# Reshaping a nanobody against a Moraxella DUF4298 protein

Let's begin with our starting design, a 117-residue nanobody modelled against a largely helical surface of a DUF4298 domain-containing protein from Moraxella.

Here is the target: MQERINEIQELYRQWLKLNENSERILDELCQRQKIIKKLLAFYESDYRKFYDAIDGGASVDLTTKGEYSIMSEDALWNVFVEERELYEELEKLISPD

And here is the nanobody: DVQLVESGGGVVQPGGSLRLSCVASGYTSDILGVGWYRQAPGKEREKVAHIFDNGFTAYADSAKGRFTISRDESKNTVYLQMNSLRPEDTAAYYCRALGKTRPKSYWGQGTLVTVSS

Structure prediction before any mutation:
């Protein structure tokens, strides 16, 4: 009896610690959606013409803080892919069948 | 939802050519872009090329100069023209569509490409 109660108490303690982050998780998901909407708008309005101008020799500083440039060939595609993959994994957790 | 069907795979000799087709049906107005991927036995799936709905294209280094991705919007079809094929191009080839307003992607069933002498 005591050992089983201790085991369940430890699981409960772990859940309490994880549960403290629930609001932060939701806030991050909302922020991701806001960012993705802005990246999609950029894709629709400017991305191709800016890419073509840069490829044609336009003088633009594309230096970053270590990440790939958003104007690189694959960056925007990978953003959209990885965001969809995240939501597909979340859907599996919520709807296990 | 979007359904994708690949076709055009087969057996070809080194140096040969194949054209793969990816026909989309269903809610095709929500497609942001289509990518071609391949997976050889025992290897991870890799992107070969992609085309956005505005026509922007990009290619993996292994495909540049040999493969061409294109779209016929009137047929809801994306093509992968593969030229100068090599044995290392042997794989199952899949198309993948990204939903624009729906946060998911759609996969076809795949088409087999075998390059051997």
């Amino acid at each position: 009896m005591q050992e089983r109660i201790n085991e369940i108490q430890e699981l409960y303690r772990q859940w309490l610690k994880l549960n403290e982050n629930s609001e932060r998780i939701l806030d991050e998901l909302c922020q991701r959606q806001k960012i993705i909407k802005k990246l999609l708008a950029f894709y629709e309005s400017d991305y191709r013409k800016f890419y073509d101008a840069i490829d044609g020799g336009a003088s633009v500083d594309l230096t970053t803080k270590g990440e790939y440039s958003i104007m690189s060939e694959d960056a925007l595609w990978n953003v959209f892919v990885e965001e969809r993959e995240l939501y597909e994994e979340l859907e599996k957790l919520i709807s296990p069948d | 939802d979007v359904q994708l069907v690949e076709s055009g795979g087969g057996v070809v000799q080194p140096g040969g050519s194949l054209r793969l087709s990816c026909v989309a049906s269903g809610y095709t107005s929500d497609i942001l872009g289509v990518g071609w991927y391949r997976q050889a036995p025992g290897k991870e799936r890799e992107k070969v090329a992609h085309i956005f709905d505005n026509g922007f294209t990009a290619y993996a280094d292994s495909a540049k100069g040999r493969f061409t991705i294109s779209r016929d919007e009137s047929k809801n079809t994306v093509y992968l023209q593969m030229n100068s094929l090599r044995p290392e191009d042997t794989a199952a080839y899949y198309c993948r569509a990204l939903g624009k307003t729906r946060p998911k992607s759609y996969w076809g069933q795949g088409t087999l490409v075998t390059v051997s002498s």

Every effect we discuss rests on a model of the complex, so structures and outcomes alike are computed rather than measured. Numbering runs sequentially along each chain, without an antibody scheme.

The nanobody's CDR1 and CDR2 lie against the target's aromatic residues Tyr43, Tyr47, Tyr51, Trp77 and Phe80. CDR3 reaches the target's Arg84, Glu85, Tyr87 and Glu88. From the framework, Tyr37 hydrogen-bonds to the target's Trp77, while Lys47 and Lys64 form salt bridges with its Asp74 and Glu73. This design is the current lead as we set out, and all substitutions are in the nanobody.

## 1. CDR2 and CDR3 together

Checked in silico, p.Phe52Met/p.Ala58Gly/p.Lys100Gly/p.Pro103Tyr looks like a wash, so the current lead stays. Met52 covers the target's Tyr43, Trp77 and Phe80 as phenylalanine did. Gly58 pulls back from the target's Glu73 and Gly100 loses its Leu40, while Tyr103 adds contacts with its Gln33 and Glu83. Gains and losses may be cancelling.

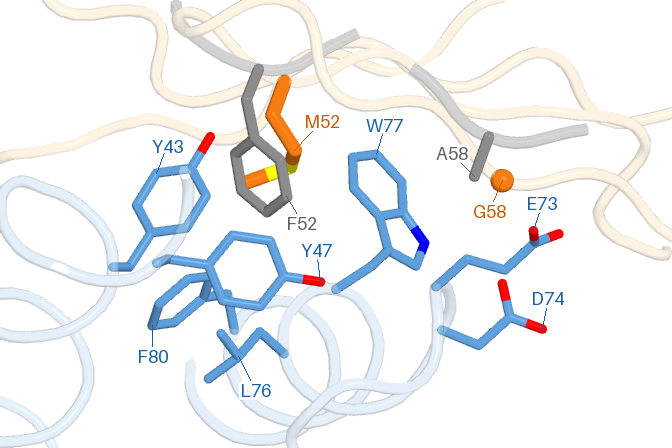
Here are p.Phe52Met/p.Ala58Gly near target Tyr43, Glu73, Trp77 and Phe80, with old side chains gray, new ones orange and target residues blue. Only one of the repeated predictions is pictured each time, with dashes for its possible hydrogen bonds; the text follows the consensus of the predictions, so the two can differ.

## 2. Position 35 in CDR1

The predicted grip of the p.Gly35Lys variant loosens sharply. Gly35 only grazes the target's Trp77, and with lysine the model cannot place the nanobody reliably. A long, charged side chain may have no room here.

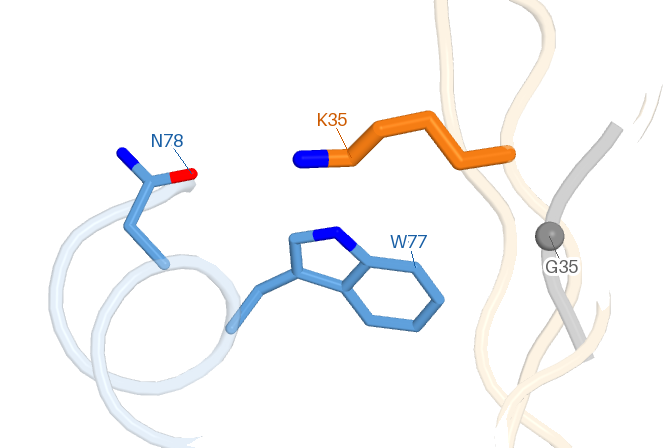
We see p.Gly35Lys beside target Trp77 and Asn78.

## 3. Across the three loops

For p.Gly35Asp/p.Tyr59Leu/p.Leu98Val/p.Ser105Glu, we compute much weaker binding, with no dependable pose. In the current lead, Leu98 rests on the target's Trp77 and Val81, Ser105 hydrogen-bonds to its Glu88, and Tyr59 skims its Glu73. Glu105 could repel that Glu88, but Gly35 is replaced again too, so we cannot separate the causes.

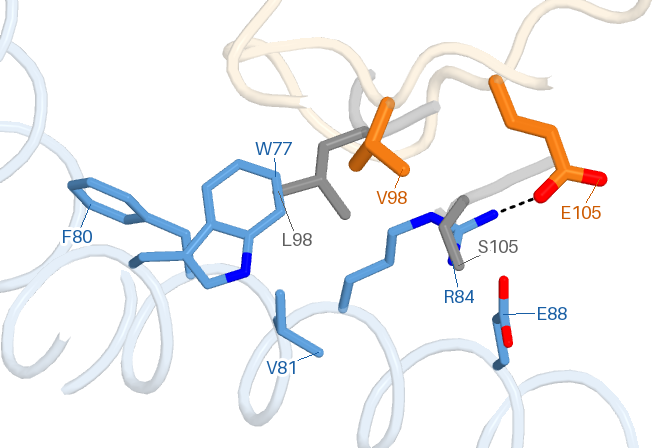
This shows p.Leu98Val/p.Ser105Glu with target Trp77, Val81, Arg84 and Glu88.

## 4. Three aromatics and an acid

With p.Gly33Tyr/p.Asn54Asp/p.Phe56Tyr/p.Arg102Phe, predicted target engagement falls far below the current lead's, and no trustworthy complex emerges. Beforehand, CDR2's Asn54 and Phe56 meet the target's Tyr43, Tyr47, Arg48 and Tyr51, whereas Gly33 and Arg102 hardly reach the target. Tyrosine could crowd CDR1 at position 33, though that is untested alone.

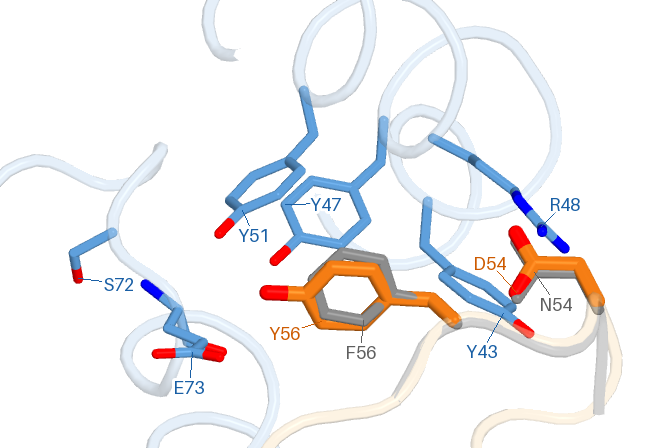
Laid onto the earlier design's pose, p.Asn54Asp/p.Phe56Tyr appear with target Tyr43, Tyr47, Arg48 and Tyr51.

## 5. Position 32 in CDR1

According to the prediction, p.Leu32Ser binds far worse than the current lead. Leu32 nestles among the target's Leu40, Tyr43 and Phe80, and with serine the pose becomes uncertain. A small, polar side chain presumably cannot fill that hydrophobic patch.

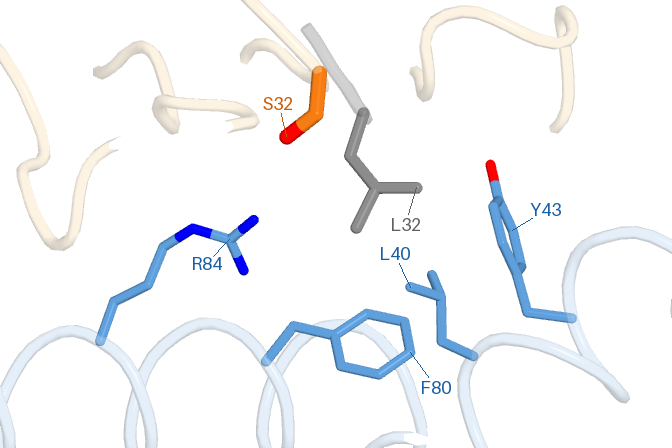
Here p.Leu32Ser faces target Leu40, Tyr43 and Phe80.

## 6. Position 103 in CDR3

In silico, p.Pro103Val looks like an even trade, and we leave it behind. Valine keeps proline's contact with the target's Tyr87 and adds its Arg84, but the nanobody's Lys100 lets go of the target's Leu40 and Arg84. Proline's rigid ring seems dispensable.

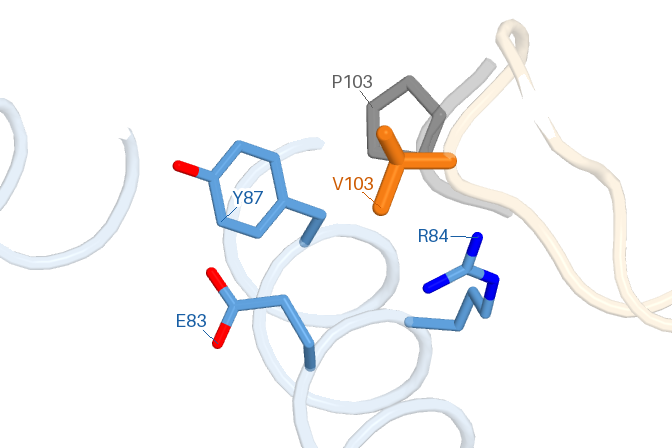
We see p.Pro103Val near target Glu83, Arg84 and Tyr87.

## 7. Position 54 in CDR2

The modelled grip of p.Asn54Gly tightens, and this variant becomes the current lead. Notice that the backbone hydrogen bonds to the target's Tyr43 and Arg48 survive, although asparagine's packing against Tyr43 goes. The nanobody's Phe56 now reaches both of those residues, and its Phe52 gains the target's Leu76. Glycine's flexibility may let the loop seat its aromatic rings more closely.

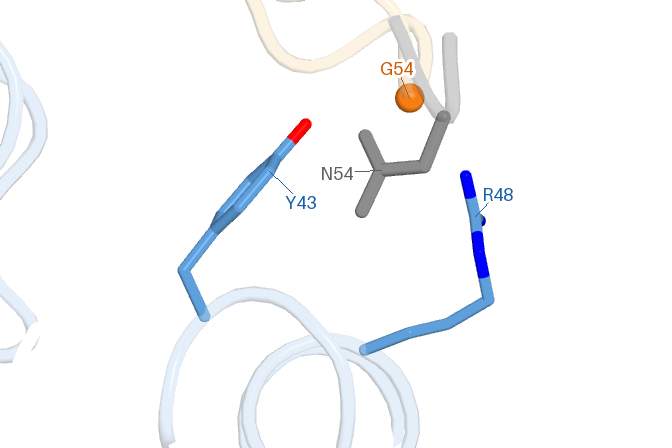
This shows p.Asn54Gly with target Tyr43 and Arg48.

## 8. CDR2 and the base of CDR3

The calculation gives weaker binding for p.Ile51Val/p.Phe56Trp/p.Arg96Tyr/p.Gly99His. Trp56 hydrogen-bonds to the target's Tyr47 but gives up its Tyr43 and Arg48. Tyr96 leans on the target's Trp77 and Val81, sacrificing arginine's salt bridge with its Glu85. Contacts at nanobody positions 51 and 99 are unchanged. The losses at 56 and 96 are both plausible causes.

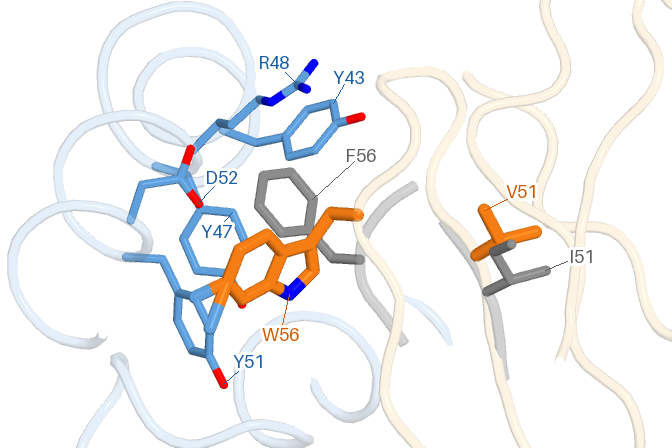
Here are p.Ile51Val/p.Phe56Trp near target Tyr43, Tyr47, Arg48 and Tyr51.

## 9. Along CDR2

Under p.Ile51Leu/p.Phe52Leu/p.Gly54Asp/p.Ala58Leu, expected engagement drops steeply, and the model finds no convincing placement. The variant removes the Phe52 ring from the target's Tyr43, Leu76, Trp77 and Phe80, replaces the newly gained glycine, and puts a bulkier group where Ala58 meets the target's Glu73. Any of these could disturb the fit.

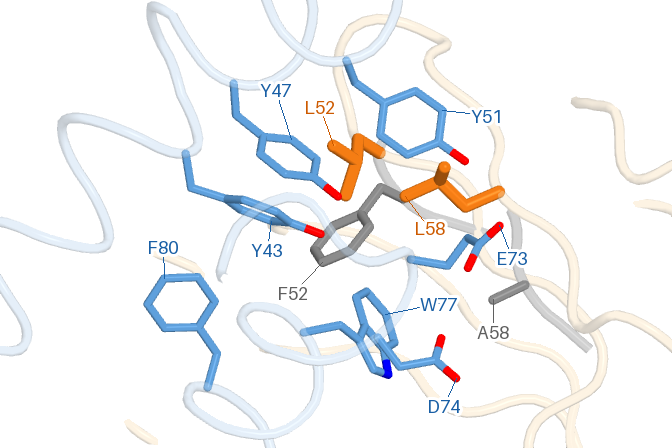
We see p.Phe52Leu/p.Ala58Leu with target Tyr43, Glu73, Trp77 and Phe80.

## 10. Position 100 in CDR3

The prediction has p.Lys100Trp binding about as well as the current lead, which we keep. Lys100 now has a salt bridge with the target's Glu44 and a backbone hydrogen bond to its Arg84. Tryptophan swaps these for packing against the target's Leu40, Tyr43 and Glu44, apparently a fair exchange.

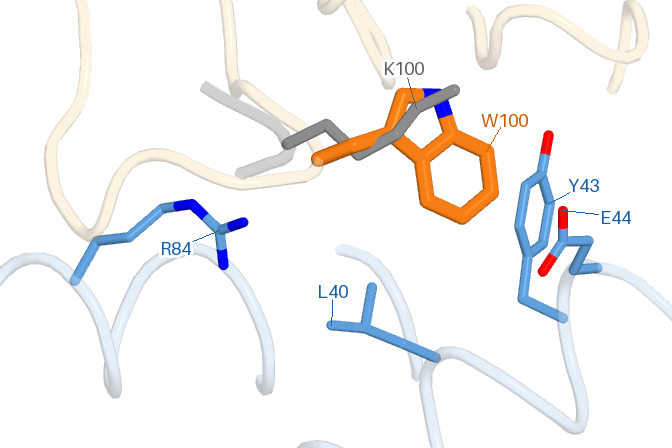
This shows p.Lys100Trp among target Leu40, Tyr43, Glu44 and Arg84.

## 11. Position 99 in CDR3

Checked in silico, p.Gly99Phe looks like an upgrade, and we carry it forward. The backbone hydrogen bond to the target's Arg84 remains, and the ring makes no contact of its own. Instead, the nanobody's Leu98 gains the target's Phe80, and its Lys104 gains the target's Glu88. The benefit may be indirect, with a side chain steadying a loop that glycine leaves flexible.

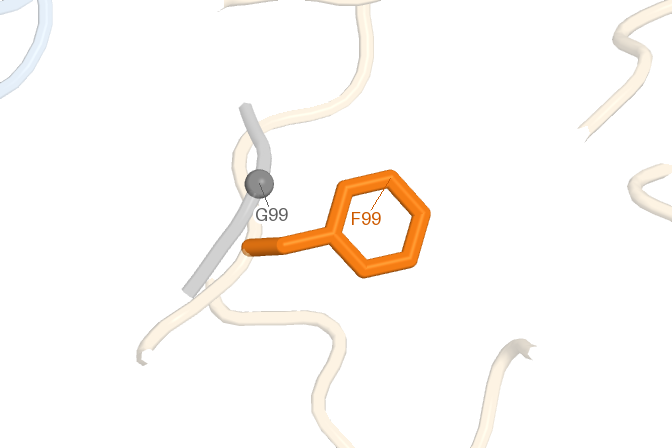
Here is p.Gly99Phe, with no target residue close enough to be drawn.

## 12. Position 96 in CDR3

With p.Arg96Thr, the predicted grip loosens. Arginine lies against the target's Val81 and pairs with its Glu85, while threonine only brushes its Trp77. The variant in section 8 also loses this salt bridge and also slips, which suggests that a long, positive side chain is useful here.

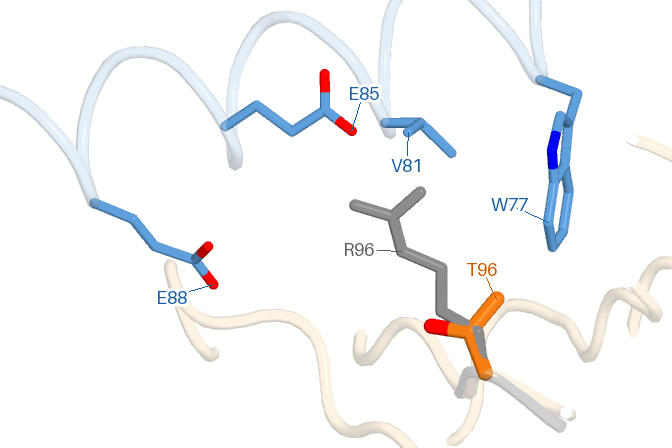
We see p.Arg96Thr with target Trp77, Val81 and Glu85.

## 13. Back to position 35

Computed binding for p.Gly35Val is much weaker, and the pose is unreliable. Valine is uncharged and fairly compact, yet fares as lysine does. So the likely problem is size, either beside the target's Trp77 or within the nanobody's own fold.

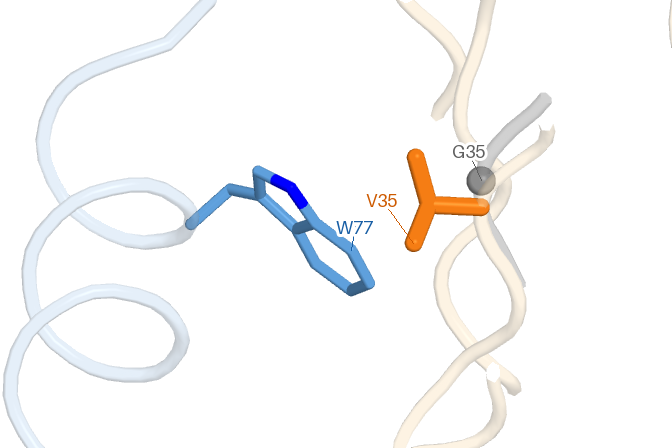
This shows p.Gly35Val beside target Trp77.

## 14. One site in CDR2, three in CDR3

With p.Ala58Gly/p.Phe99Thr/p.Lys100Arg/p.Ser105Thr, predicted engagement improves, and all four substitutions enter the current lead. Thr99 keeps the backbone bond to the target's Arg84. Arg100 keeps the salt bridge to its Glu44, though with less packing. Thr105 holds the backbone bond to the target's Glu88 and adds contact with its Arg84. Gly58 eases away from the target's Glu73, while neighbouring Tyr59 gains a backbone hydrogen bond to it. We cannot credit any one substitution.

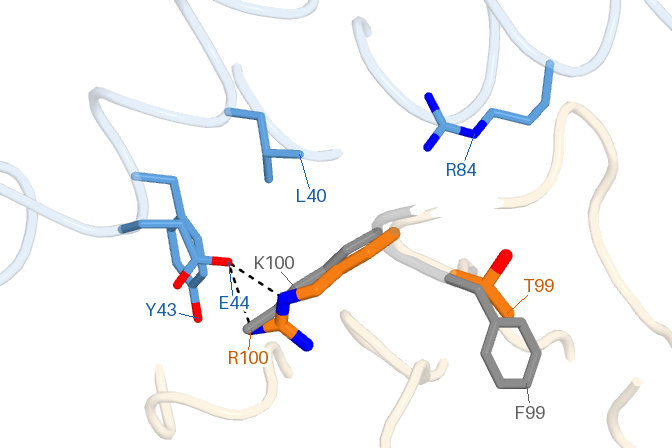
Here are p.Phe99Thr/p.Lys100Arg near target Leu40, Tyr43, Glu44 and Arg84.

## 15. Around the target's Trp77

The model has p.Val34Ile/p.Phe52Asp/p.Thr57Val/p.Leu98Phe binding far worse than the current lead, without settling on a credible pose. Val34 and Thr57 make little contact beforehand, but Phe52 and Leu98 both cover the target's Trp77 and Phe80. Asp52 is my main suspect, since burying a charge among hydrophobic groups is usually costly.

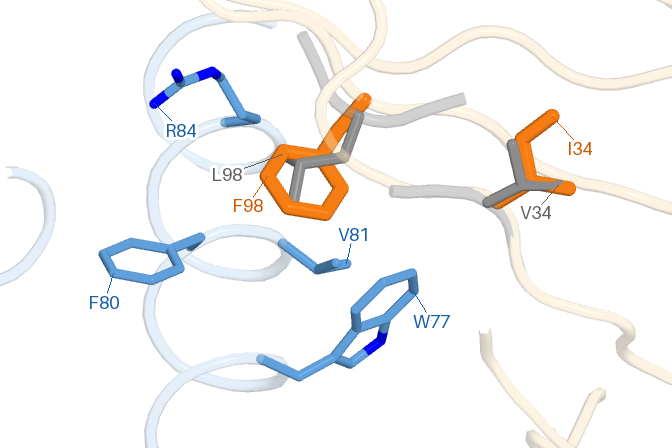
We see p.Val34Ile/p.Leu98Phe with target Trp77, Phe80, Val81 and Arg84.

## 16. Two sites each in CDR2 and CDR3

In silico, p.Phe52Met/p.Asp53Ser/p.Leu98Phe/p.Thr105Ser looks like a downgrade. Ser53 still hydrogen-bonds to the target's Tyr43, and Phe98 adds its Val81, but Met52 loses its Leu76 and Ser105 its Arg84. Elsewhere, the nanobody's Leu32 leaves the target's Tyr43 and Phe80, and its Tyr37 loses the hydrogen bond to Trp77. The larger Phe98 may be nudging neighbours aside, though no variant isolates it.

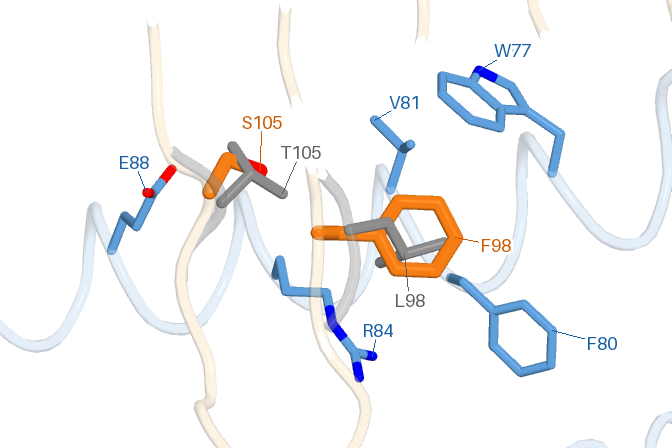
This shows p.Leu98Phe/p.Thr105Ser with target Trp77, Phe80, Arg84 and Glu88.

## 17. The CDR2 tip and late CDR3

The modelled grip of p.Gly54Tyr/p.Phe56Val/p.Pro103Asp/p.Thr105Asp loosens greatly. Tyr54 adds packing and a hydrogen bond to the target's Glu44, but Val56 loses its Tyr43. Asp103 trades the target's Tyr87 for a backbone bond to its Arg84, and Asp105 nearly disengages from its Arg84 and Glu88. Repulsion from that glutamate may contribute, but the contacts do not fully explain so large a drop.

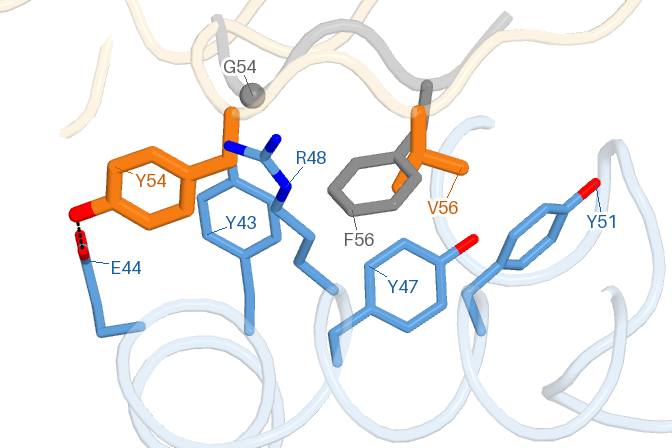
Here are p.Gly54Tyr/p.Phe56Val near target Tyr43, Glu44, Tyr47, Arg48 and Tyr51.

## What this target asks of a binder

Our best design is the variant from section 14, which differs from the start by p.Asn54Gly/p.Ala58Gly/p.Gly99Thr/p.Lys100Arg/p.Ser105Thr. It is predicted to bind far better than the starting nanobody, with a confidently modelled interface.

Its sequence is: DVQLVESGGGVVQPGGSLRLSCVASGYTSDILGVGWYRQAPGKEREKVAHIFDGGFTGYADSAKGRFTISRDESKNTVYLQMNSLRPEDTAAYYCRALTRTRPKTYWGQGTLVTVSS

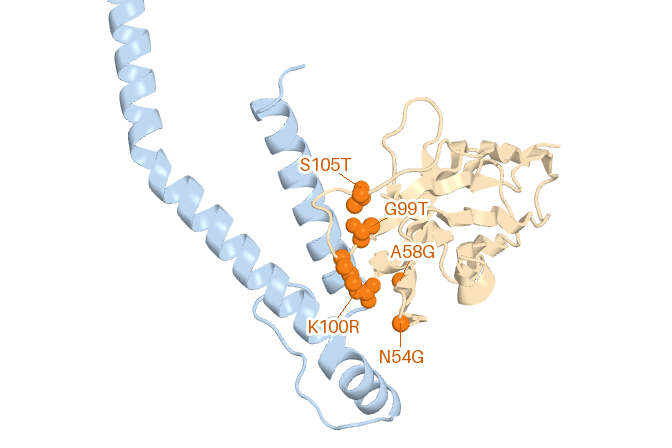
The whole final complex shows the target in pale blue, the nanobody in pale orange and the side chains that differ from the start as orange spheres.

The predictions favor hydrophobic cover over the target's Tyr43, Trp77 and Phe80, supplied by the nanobody's Leu32, Phe52 and Leu98, with Phe56 extending to the target's Tyr47 and Tyr51. Leu32 has the most direct support, because we change it alone.

Around that patch, they favor a long, positive Arg96 opposite the target's Glu85. The framework lysines 47 and 64 also pair with target acids throughout the leads we describe at start and finish, though we never vary them. Nanobody positions 100 and 103 appear more forgiving.

They also favor glycine at nanobody positions 35 and 54, and a side chain at 99, where the backbone does the hydrogen bonding. At 105, serine or threonine suits the target's Glu88.

Finally, the predictions argue against any added bulk at nanobody position 35, a small polar residue at 32, and losing the charge at 96. Acids at 52, 54 and 105 deserve caution too, although we see them only alongside other substitutions.